# Minibinder mutations against a group 1 luciferase family oxidoreductase

The target is a group 1 luciferase family oxidoreductase.

Target sequence: MELSIVDLSPVPDGGTATEAYSNTATAAQQAERLGYSRFWVAEHHGMAHSLAGTTPEVLLGHLAAETDSIRLGSGAVLLNHYSPFKVAELFGTLDGLAPGRIDAGLGRANGSPAVDRALGTDRRVENPDKDHAEKITAVEGVIE

Starting binder: RFRIYSFDDPDDVADLADDNDIVLYRGPDGGFAIAVPNRGVVKVPPDDDDDAVLEEELDPEVQRELRESKPLIRELFRDLR

Folding the sequences together gives this model.
């Protein structure tokens, strides 16, 4: 049985987002040293005082440079906030930075209506299950 | 090439666990949660006795694995306080 960790980049009490990201990088390095199989980073919006992890693709790029062998991934990039083509491009970039180590976790969560409006993703989806499946297929199609 | 995983709910760490994985969740409360195969998520409050997690109603094999992994879990979170 293997150990993995999902890090939400929590902000310490009285602390900052900078500290949250530094702690995430330390966690990834320690997980690697201790023999963990995978390190996942999450995506949340509108919770900046508690969770600094809004942009997993950027943070994973940093973690790729700070680790040597542990698998790194998103748990998860929220497809509602991206085009599938852009998602394929960003994970292709990450794979180039850390060949063979990237796990592309793709999810479908929404934030509050105000958060979704701020992100420009507050459109109604007629069939959420079908929409999510189509986005996954589109990402796969761009990868070829 | 990178591997693709599909999740229904990004807050559901159980979706990240497969048949052979235990997934630790480092979240906003300063504690952690443990996702185990076919069981869901068990929350561990910050600074609590890890033995409380092992007394949850888990399969004996999963409970043994958590107990054996406990030193690695404690070492990881000790440095992240």
């Amino acid at each position: 049985m293997e150990l993995s960790i999902v890090d939400l980049s929590p902000v310490p009490d009285g602390g900052t987002a900078t500290e949250a990201y530094s702690n995430t990088a330390t966690a990834a390095q320690q997980a690697e040293r201790l023999g963990y199989s995978r390190f996942w980073v999450a995506e949340h919006h509108g919770m900046a005082h508690s969770l600094a992890g809004t942009t997993p693709e950027v943070l994973l790029g940093h973690l790729a440079a700070e680790t040597d062998s542990i698998r790194l991934g998103s748990g998860a990039v929220l497809l509602n906030h991206y085009s599938p083509f852009k998602v394929a491009e960003l994970f292709g970039t990450l794979d180039g930075l850390a060949p063979g180590r990237i796990d592309a976790g793709l999810g479908r969560a929404n934030g509050s209506p105000a958060v979704d409006r701020a992100l420009g993703t507050d459109r109604r989806v007629e069939n959420p299950d079908k929409d999510h499946a189509e986005k996954i297929t589109a990402v796969e199609g761009v990868i070829e | 090439r990178f591997r693709i995983y599909s999740f229904d709910d990004p807050d559901d760490v159980a979706d990240l666990a497969d048949d052979n994985d235990i997934v630790l969740y480092r979240g906003p409360d300063g504690g952690f949660a443990i996702a185990v195969p076919n069981r869901g998520v068990v929350k561990v409050p910050p600074d609590d006795d890890d033995d409380a997690v092992l007394e949850e109603e888990l399969d004996p094999e999963v409970q043994r694995e958590l107990r054996e992994s406990k030193p690695l879990i404690r070492e990881l979170f000790r440095d992240l306080r």

All structures and binding effects described here are computed predictions, not measurements.

## Helix 2 and the paired strands

Step 1 introduces Leu76→Phe in binder helix 2, and the modelled interaction gets stronger. Leucine touches target Gln30, Leu34 and Tyr36. The ring gives up Leu34 but also reaches target Ile5, Ala27 and Ala31, probably filling this largely hydrophobic pocket better. This design becomes the reference, the running best on which later mutations are made.

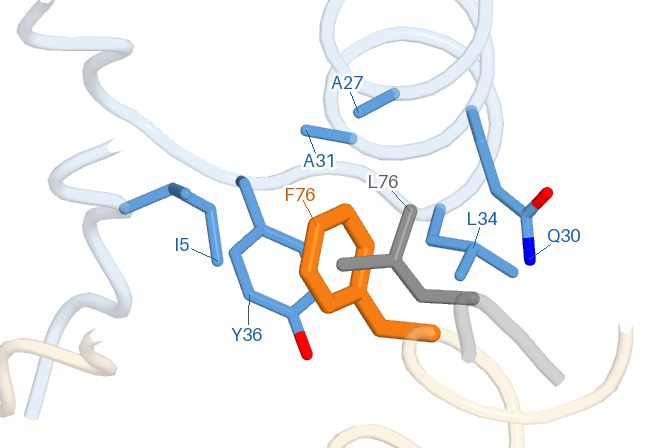
Leu76→Phe among target Ile5, Ala27, Gln30, Ala31, Leu34 and Tyr36, with the old side chain gray, the new one orange and target residues blue. Only one of the repeated predictions is pictured each time, with dashes for its possible hydrogen bonds; the discussion ignores those that don't recur across predictions.

Step 2, Ser6→Trp + Ile22→Asn + Tyr25→Trp, lowers predicted affinity. Binder Trp6 touches target Leu106 but cannot keep serine's hydrogen bond to His132. Asn22 exchanges packing on target Leu3 for a hydrogen bond to the Glu2 backbone, while Trp25 matches tyrosine's contacts. The three effects cannot be separated.

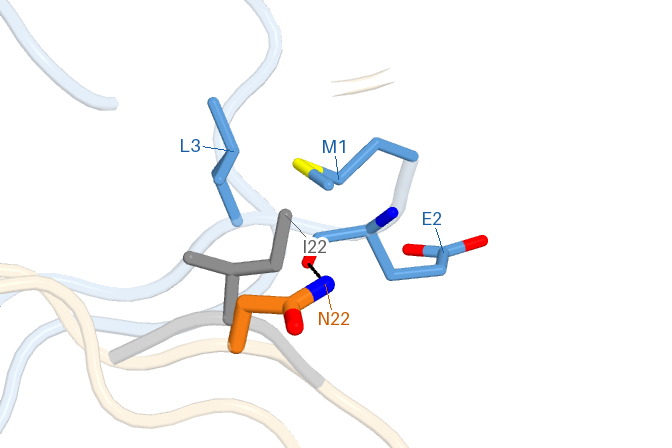
Ile22→Asn beside target Met1, Glu2 and Leu3.

In step 3, Tyr5→Phe in binder strand 1 is predicted to be helpful. Removing the hydroxyl ends a hydrogen bond to target Arg38, but the ring still rests on Trp40 and Asp103, and the backbone still pairs with Ala104 and Leu106. The hydroxyl appears dispensable, although the contacts do not explain the gain. The reference now carries Phe5.

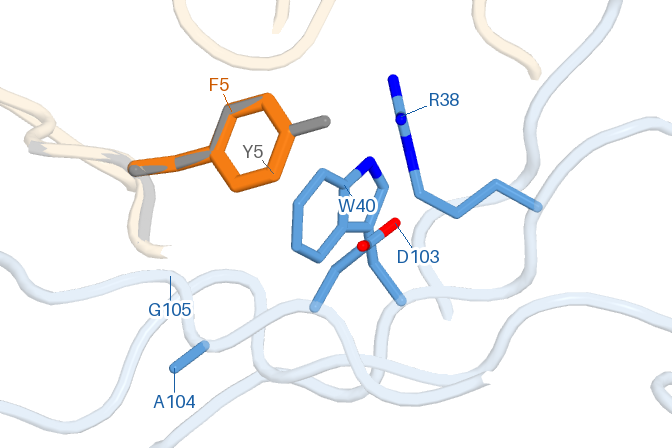
Tyr5→Phe with target Arg38, Trp40, Asp103, Ala104 and Gly105.

With Arg1→Met + Ile22→Ser + Glu75→Lys in step 4, the modelled interface deteriorates sharply, and no reliable complex is obtained. In the reference, binder Arg1 only grazes target Asp95, Ile22 lies against Met1, and Glu75 forms a salt bridge with Arg33. Lost hydrophobic bulk or a positive charge facing that arginine could each contribute.

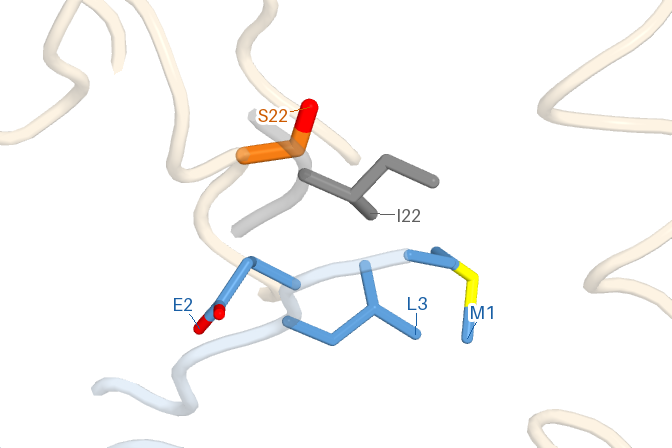
Ile22→Ser near target Met1, Glu2 and Leu3.

## The binder's loops

Step 5 tests Asp11→Trp, and the design is predicted to bind more weakly. The aspartate hydrogen-bonds to target His44, whereas tryptophan finds no lasting partner. A small polar group seems to suit this loop better than a bulky ring.

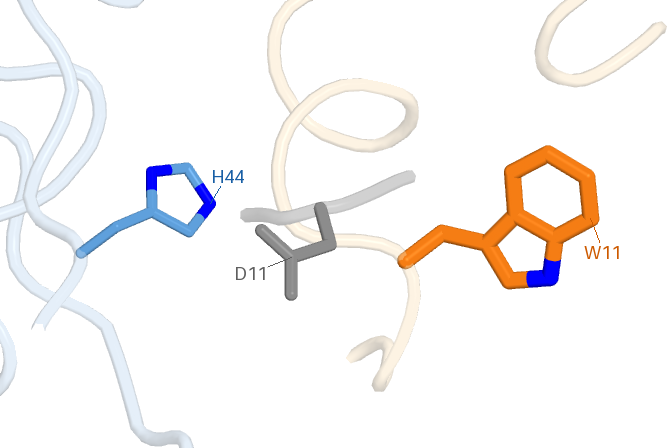
Asp11→Trp near target His44.

Phe2→Met, in step 6, weakens the modelled interaction. Methionine keeps the hydrophobic contacts with target Phe91, Ile102, Ala104 and Ile143 but misses Gly92 and Asp95. Reduced coverage may matter here, as may the accompanying loss of the hydrogen bond between binder Ser6 and target His132.

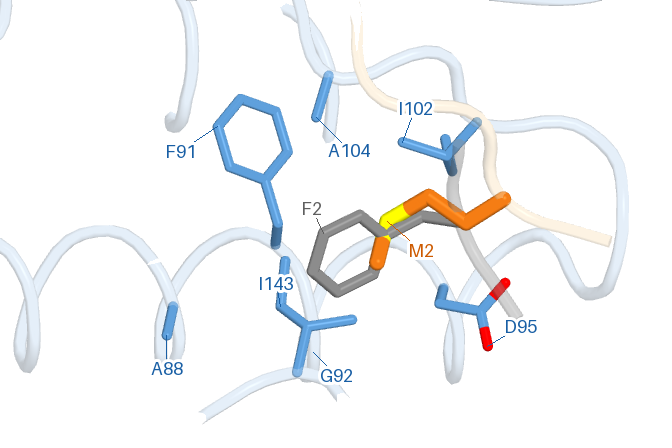
Phe2→Met among target Phe91, Gly92, Asp95, Ile102, Ala104 and Ile143.

Step 7 combines Leu16→Ile + Asn20→Leu, and predicted affinity is lower. Binder residue 16 shifts from target Val6 and Gly75 to Trp40, while residue 20 only brushes target Met1 in either form. The salt bridge from binder Arg3 to target Asp103 also disappears. Neither mutation can be singled out.

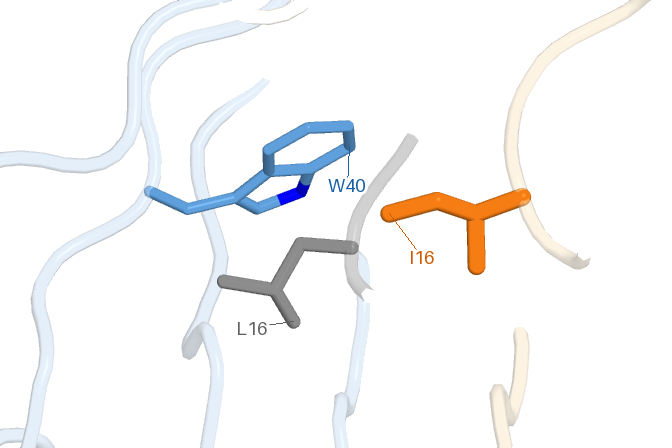
Leu16→Ile beside target Trp40, with the old binder superimposed on the new pose.

In step 8, Leu16→Phe is predicted to be harmful. The ring retains target Val6 and Gly75 and adds Trp40, so the local contacts do not explain the result. Elsewhere, binder Asp21 trades its contacts with target Glu2 for a salt bridge to Arg38.

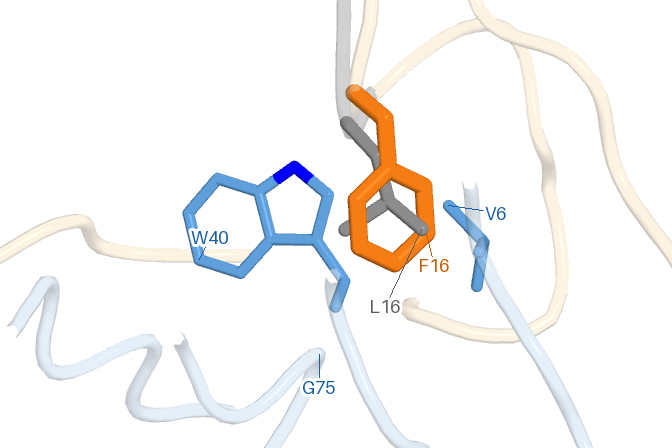
Leu16→Phe with target Val6, Trp40 and Gly75.

## Strand 2 and the helix 2 face

Step 9, Ile22→His + Arg26→Ala + Phe76→Ile, gives much lower predicted affinity. Binder His22 preserves the strand pairing, but Ala26 loses everything arginine had: the salt bridge to target Asp7, packing on Pro10 and Asn23, and backbone bonds to Val6 and Leu8. Ile76 reaches only target Ala27. The losses at both 26 and 76 plausibly contribute.

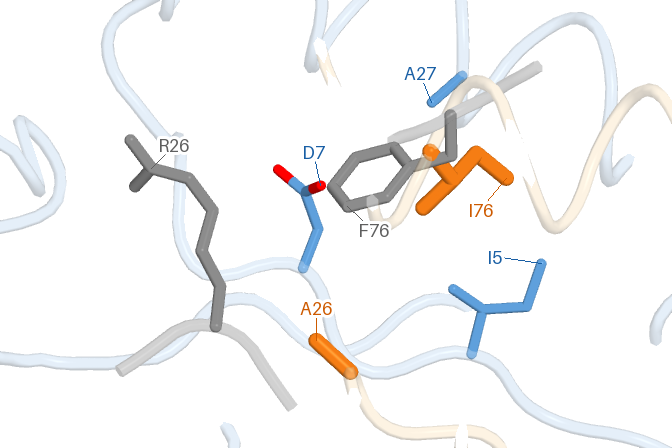
Phe76→Ile and Arg26→Ala with target Ile5, Asp7 and Ala27, the old binder superimposed on the new pose.

For Arg3→Trp + Phe76→Trp + Leu80→Phe in step 10, the modelled interaction is far weaker, with no dependable binding arrangement. Binder Trp3 cannot replace the salt bridge to target Asp103, and larger rings at 76 and 80 may crowd the surface around target Ala27. Without a trustworthy structure, both explanations are tentative.

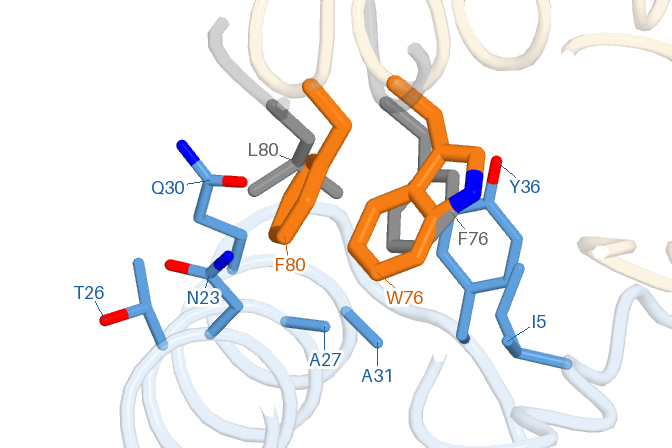
Phe76→Trp and Leu80→Phe near target Ile5, Thr26, Ala27, Gln30, Ala31 and Tyr36.

Leu24→Asn, in step 11, is predicted to be very harmful and leaves the binder without a credible placement. The leucine lies against target Ile5 and Tyr36 while its backbone pairs with Ser4 and Val6. An amide of similar size probably cannot satisfy its hydrogen-bonding needs in this hydrophobic setting.

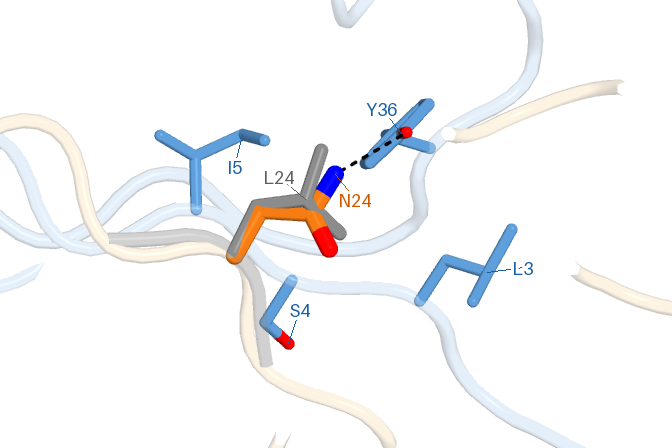
Leu24→Asn beside target Leu3, Ser4, Ile5 and Tyr36.

Step 12 makes Leu72→Ile, and the modelled interface deteriorates. Isoleucine keeps the contact with target Leu3 and the backbone hydrogen bond to Tyr36, and it also packs against that tyrosine. These contacts offer no explanation, though branching close to the backbone is generally less favorable in a helix.

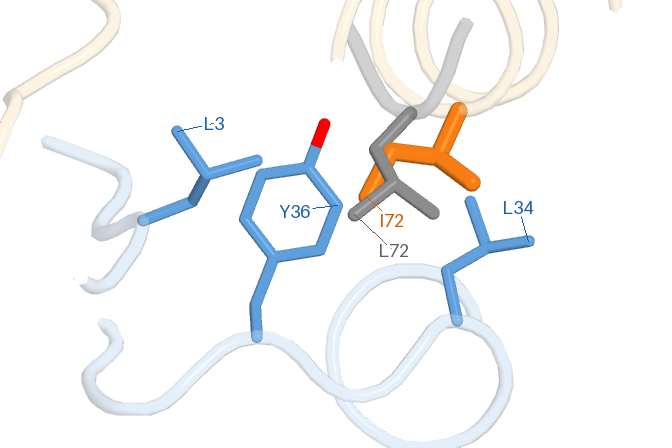
Leu72→Ile with target Leu3, Leu34 and Tyr36.

After Asp18→Glu + Asp21→Glu + Tyr25→Glu in step 13, the binder is predicted to bind more tightly. Its Glu21 hydrogen-bonds to target Ser4 and forms a salt bridge with Arg38, where the aspartate had contacted Glu2. Glu18 only skims target Arg38, and Glu25 touches Val6 and Leu8 as tyrosine did. The longer reach at 21 may help, but it is not tested alone. All three mutations enter the reference.

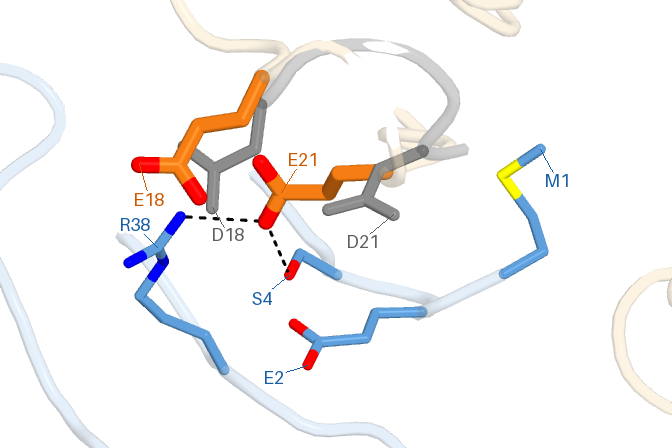
Asp21→Glu and Asp18→Glu near target Met1, Glu2, Ser4 and Arg38.

## Strand 1 and other sites along the binder

In step 14, Arg3→Tyr + Phe5→Met + Leu16→Tyr makes the modelled interaction much weaker. Binder Tyr3 loses the salt bridge to target Asp103, packing on Arg71 and backbone pairing with Ile102. Met5 keeps the ring's partners, and Tyr16 adds a hydrogen bond to the target Gly75 backbone. Position 3 shows the clearest loss, but the other mutations may share responsibility.

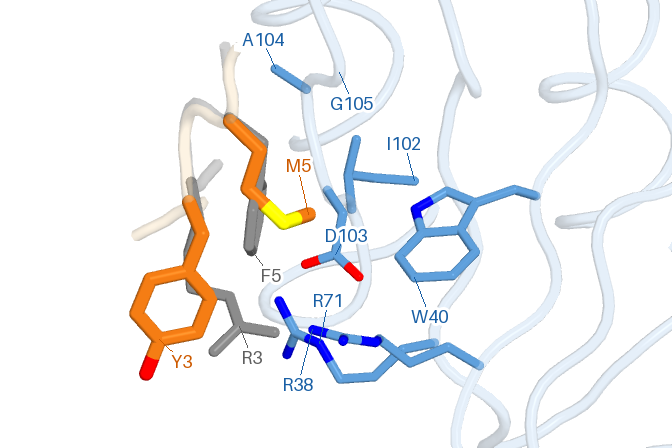
Phe5→Met and Arg3→Tyr with target Arg38, Trp40, Arg71, Ile102, Asp103 and Ala104.

Predicted affinity falls steeply with Asp8→Ser + Glu25→Phe in step 15. Binder Ser8 lacks the salt bridge to target Arg108 and makes no steady contact, while Phe25 touches target Val6 but not Leu8. Both mutations remove a negative charge, and their contributions remain unresolved.

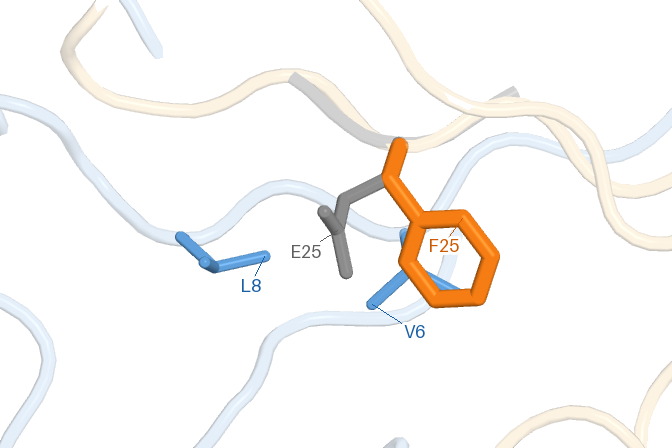
Glu25→Phe beside target Val6 and Leu8.

Step 16 pairs Phe2→Met + Asp79→Ala, and the modelled interface improves. Binder Met2 has the same partners as in step 6. Ala79 stays against target Gln30 but gives up a salt bridge to Arg33, so the contacts give no clear reason for the gain. Alanine's preference for helices may help. Phe2→Met alone was unfavorable, but the reference has since changed, so Ala79 cannot take sole credit. Both mutations are carried forward.

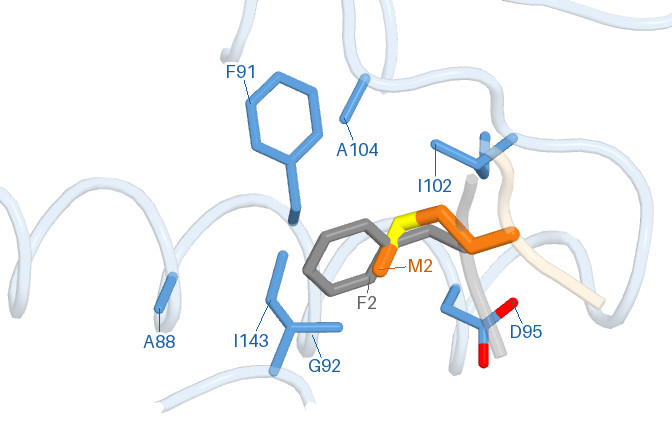
Phe2→Met among target Phe91, Ile102, Ala104 and Ile143.

With Phe7→Leu in step 17, the binder is predicted to bind far more weakly. Leucine keeps target Ala76 and the backbone pairing with Leu106 but loses Trp40 and Gly105. A broad, flat ring seems necessary to span this surface.

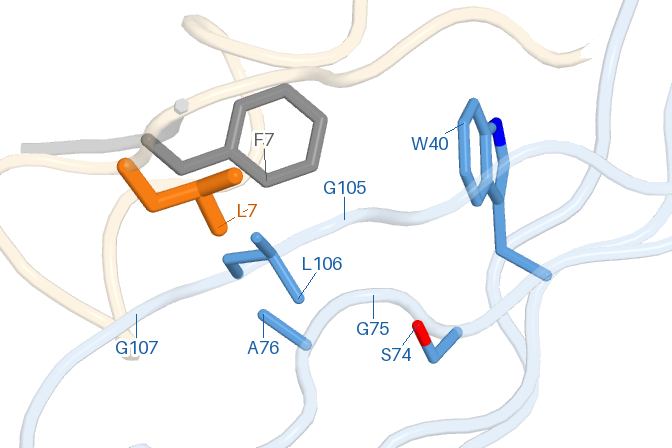
Phe7→Leu with target Trp40, Ala76, Gly105 and Leu106.

Ile4→Val, in step 18, is predicted to be harmless. Valine still meets target Leu106 and Glu140 but falls short of Ile143, a contact that appears expendable. With no clear gain, the reference keeps isoleucine.

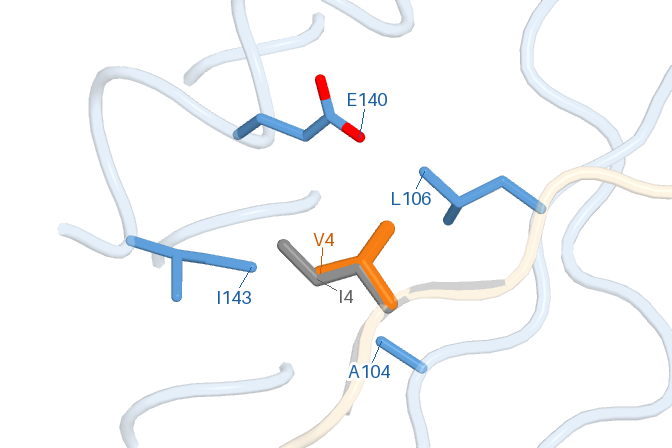
Ile4→Val near target Ala104, Leu106, Glu140 and Ile143.

Step 19 introduces Leu72→Arg in binder helix 2, leaving predicted affinity about unchanged. Arginine retains the packing on target Leu3 and the backbone bond to Tyr36, and adds a hydrogen bond to the Gly35 backbone. Its long aliphatic stem probably stands in for leucine, which remains in the reference.

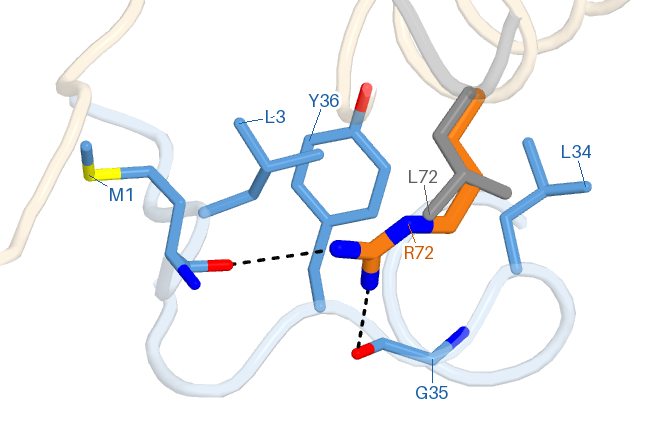
Leu72→Arg with target Leu3, Leu34, Gly35 and Tyr36.

## The interface as a whole

The best design is the reference from step 16, carrying Phe2→Met + Tyr5→Phe + Asp18→Glu + Asp21→Glu + Tyr25→Glu + Leu76→Phe + Asp79→Ala. It is predicted to bind far more tightly than the starting binder, and its interface is modelled with confidence.

Final binder: RMRIFSFDDPDDVADLAEDNEIVLERGPDGGFAIAVPNRGVVKVPPDDDDDAVLEEELDPEVQRELRESKPLIREFFRALR

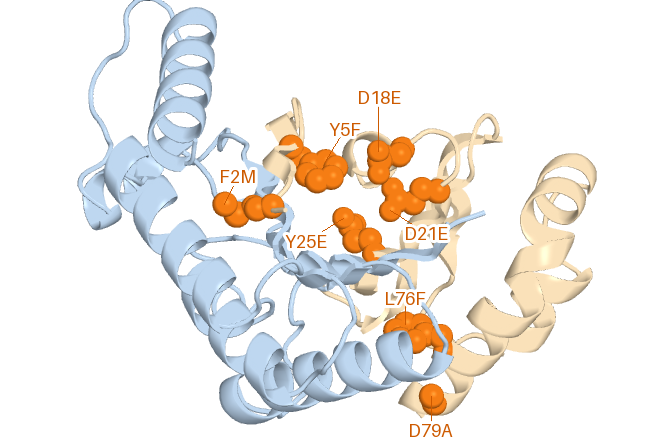
The final complex, with the target pale blue, the binder pale orange and side chains that differ from the start as orange spheres.

The predictions favor a binder that pairs with two target strands, using strand 1 along Ala104 to Leu106 and strand 2 along Glu2 to Leu8, while helix 2 covers the patch around target Ala27 and Tyr36. The clearest side-chain preferences are nonpolar: binder Phe7 across target Trp40 and Gly105, Phe5 on Trp40, Leu24 against Ile5, and Phe76 between Ile5, Ala27 and Tyr36. Leucine is preferred at binder position 16, and either isoleucine or valine serves at 4.

Around these, the models favor binder Asp11 facing target His44. Combined mutations give less direct support for binder Arg26 opposite target Asp7, glutamate at 21 near target Arg38, and keeping binder Arg3 and Asp8.

The changes to avoid in the binder, by these predictions, are a polar residue at 24, leucine at 7, a bulky ring at 11 or 16, and isoleucine at 72, where leucine and arginine both fit. An added contact is no guarantee of higher predicted affinity, and some polar contacts can be given up while the modelled interface improves.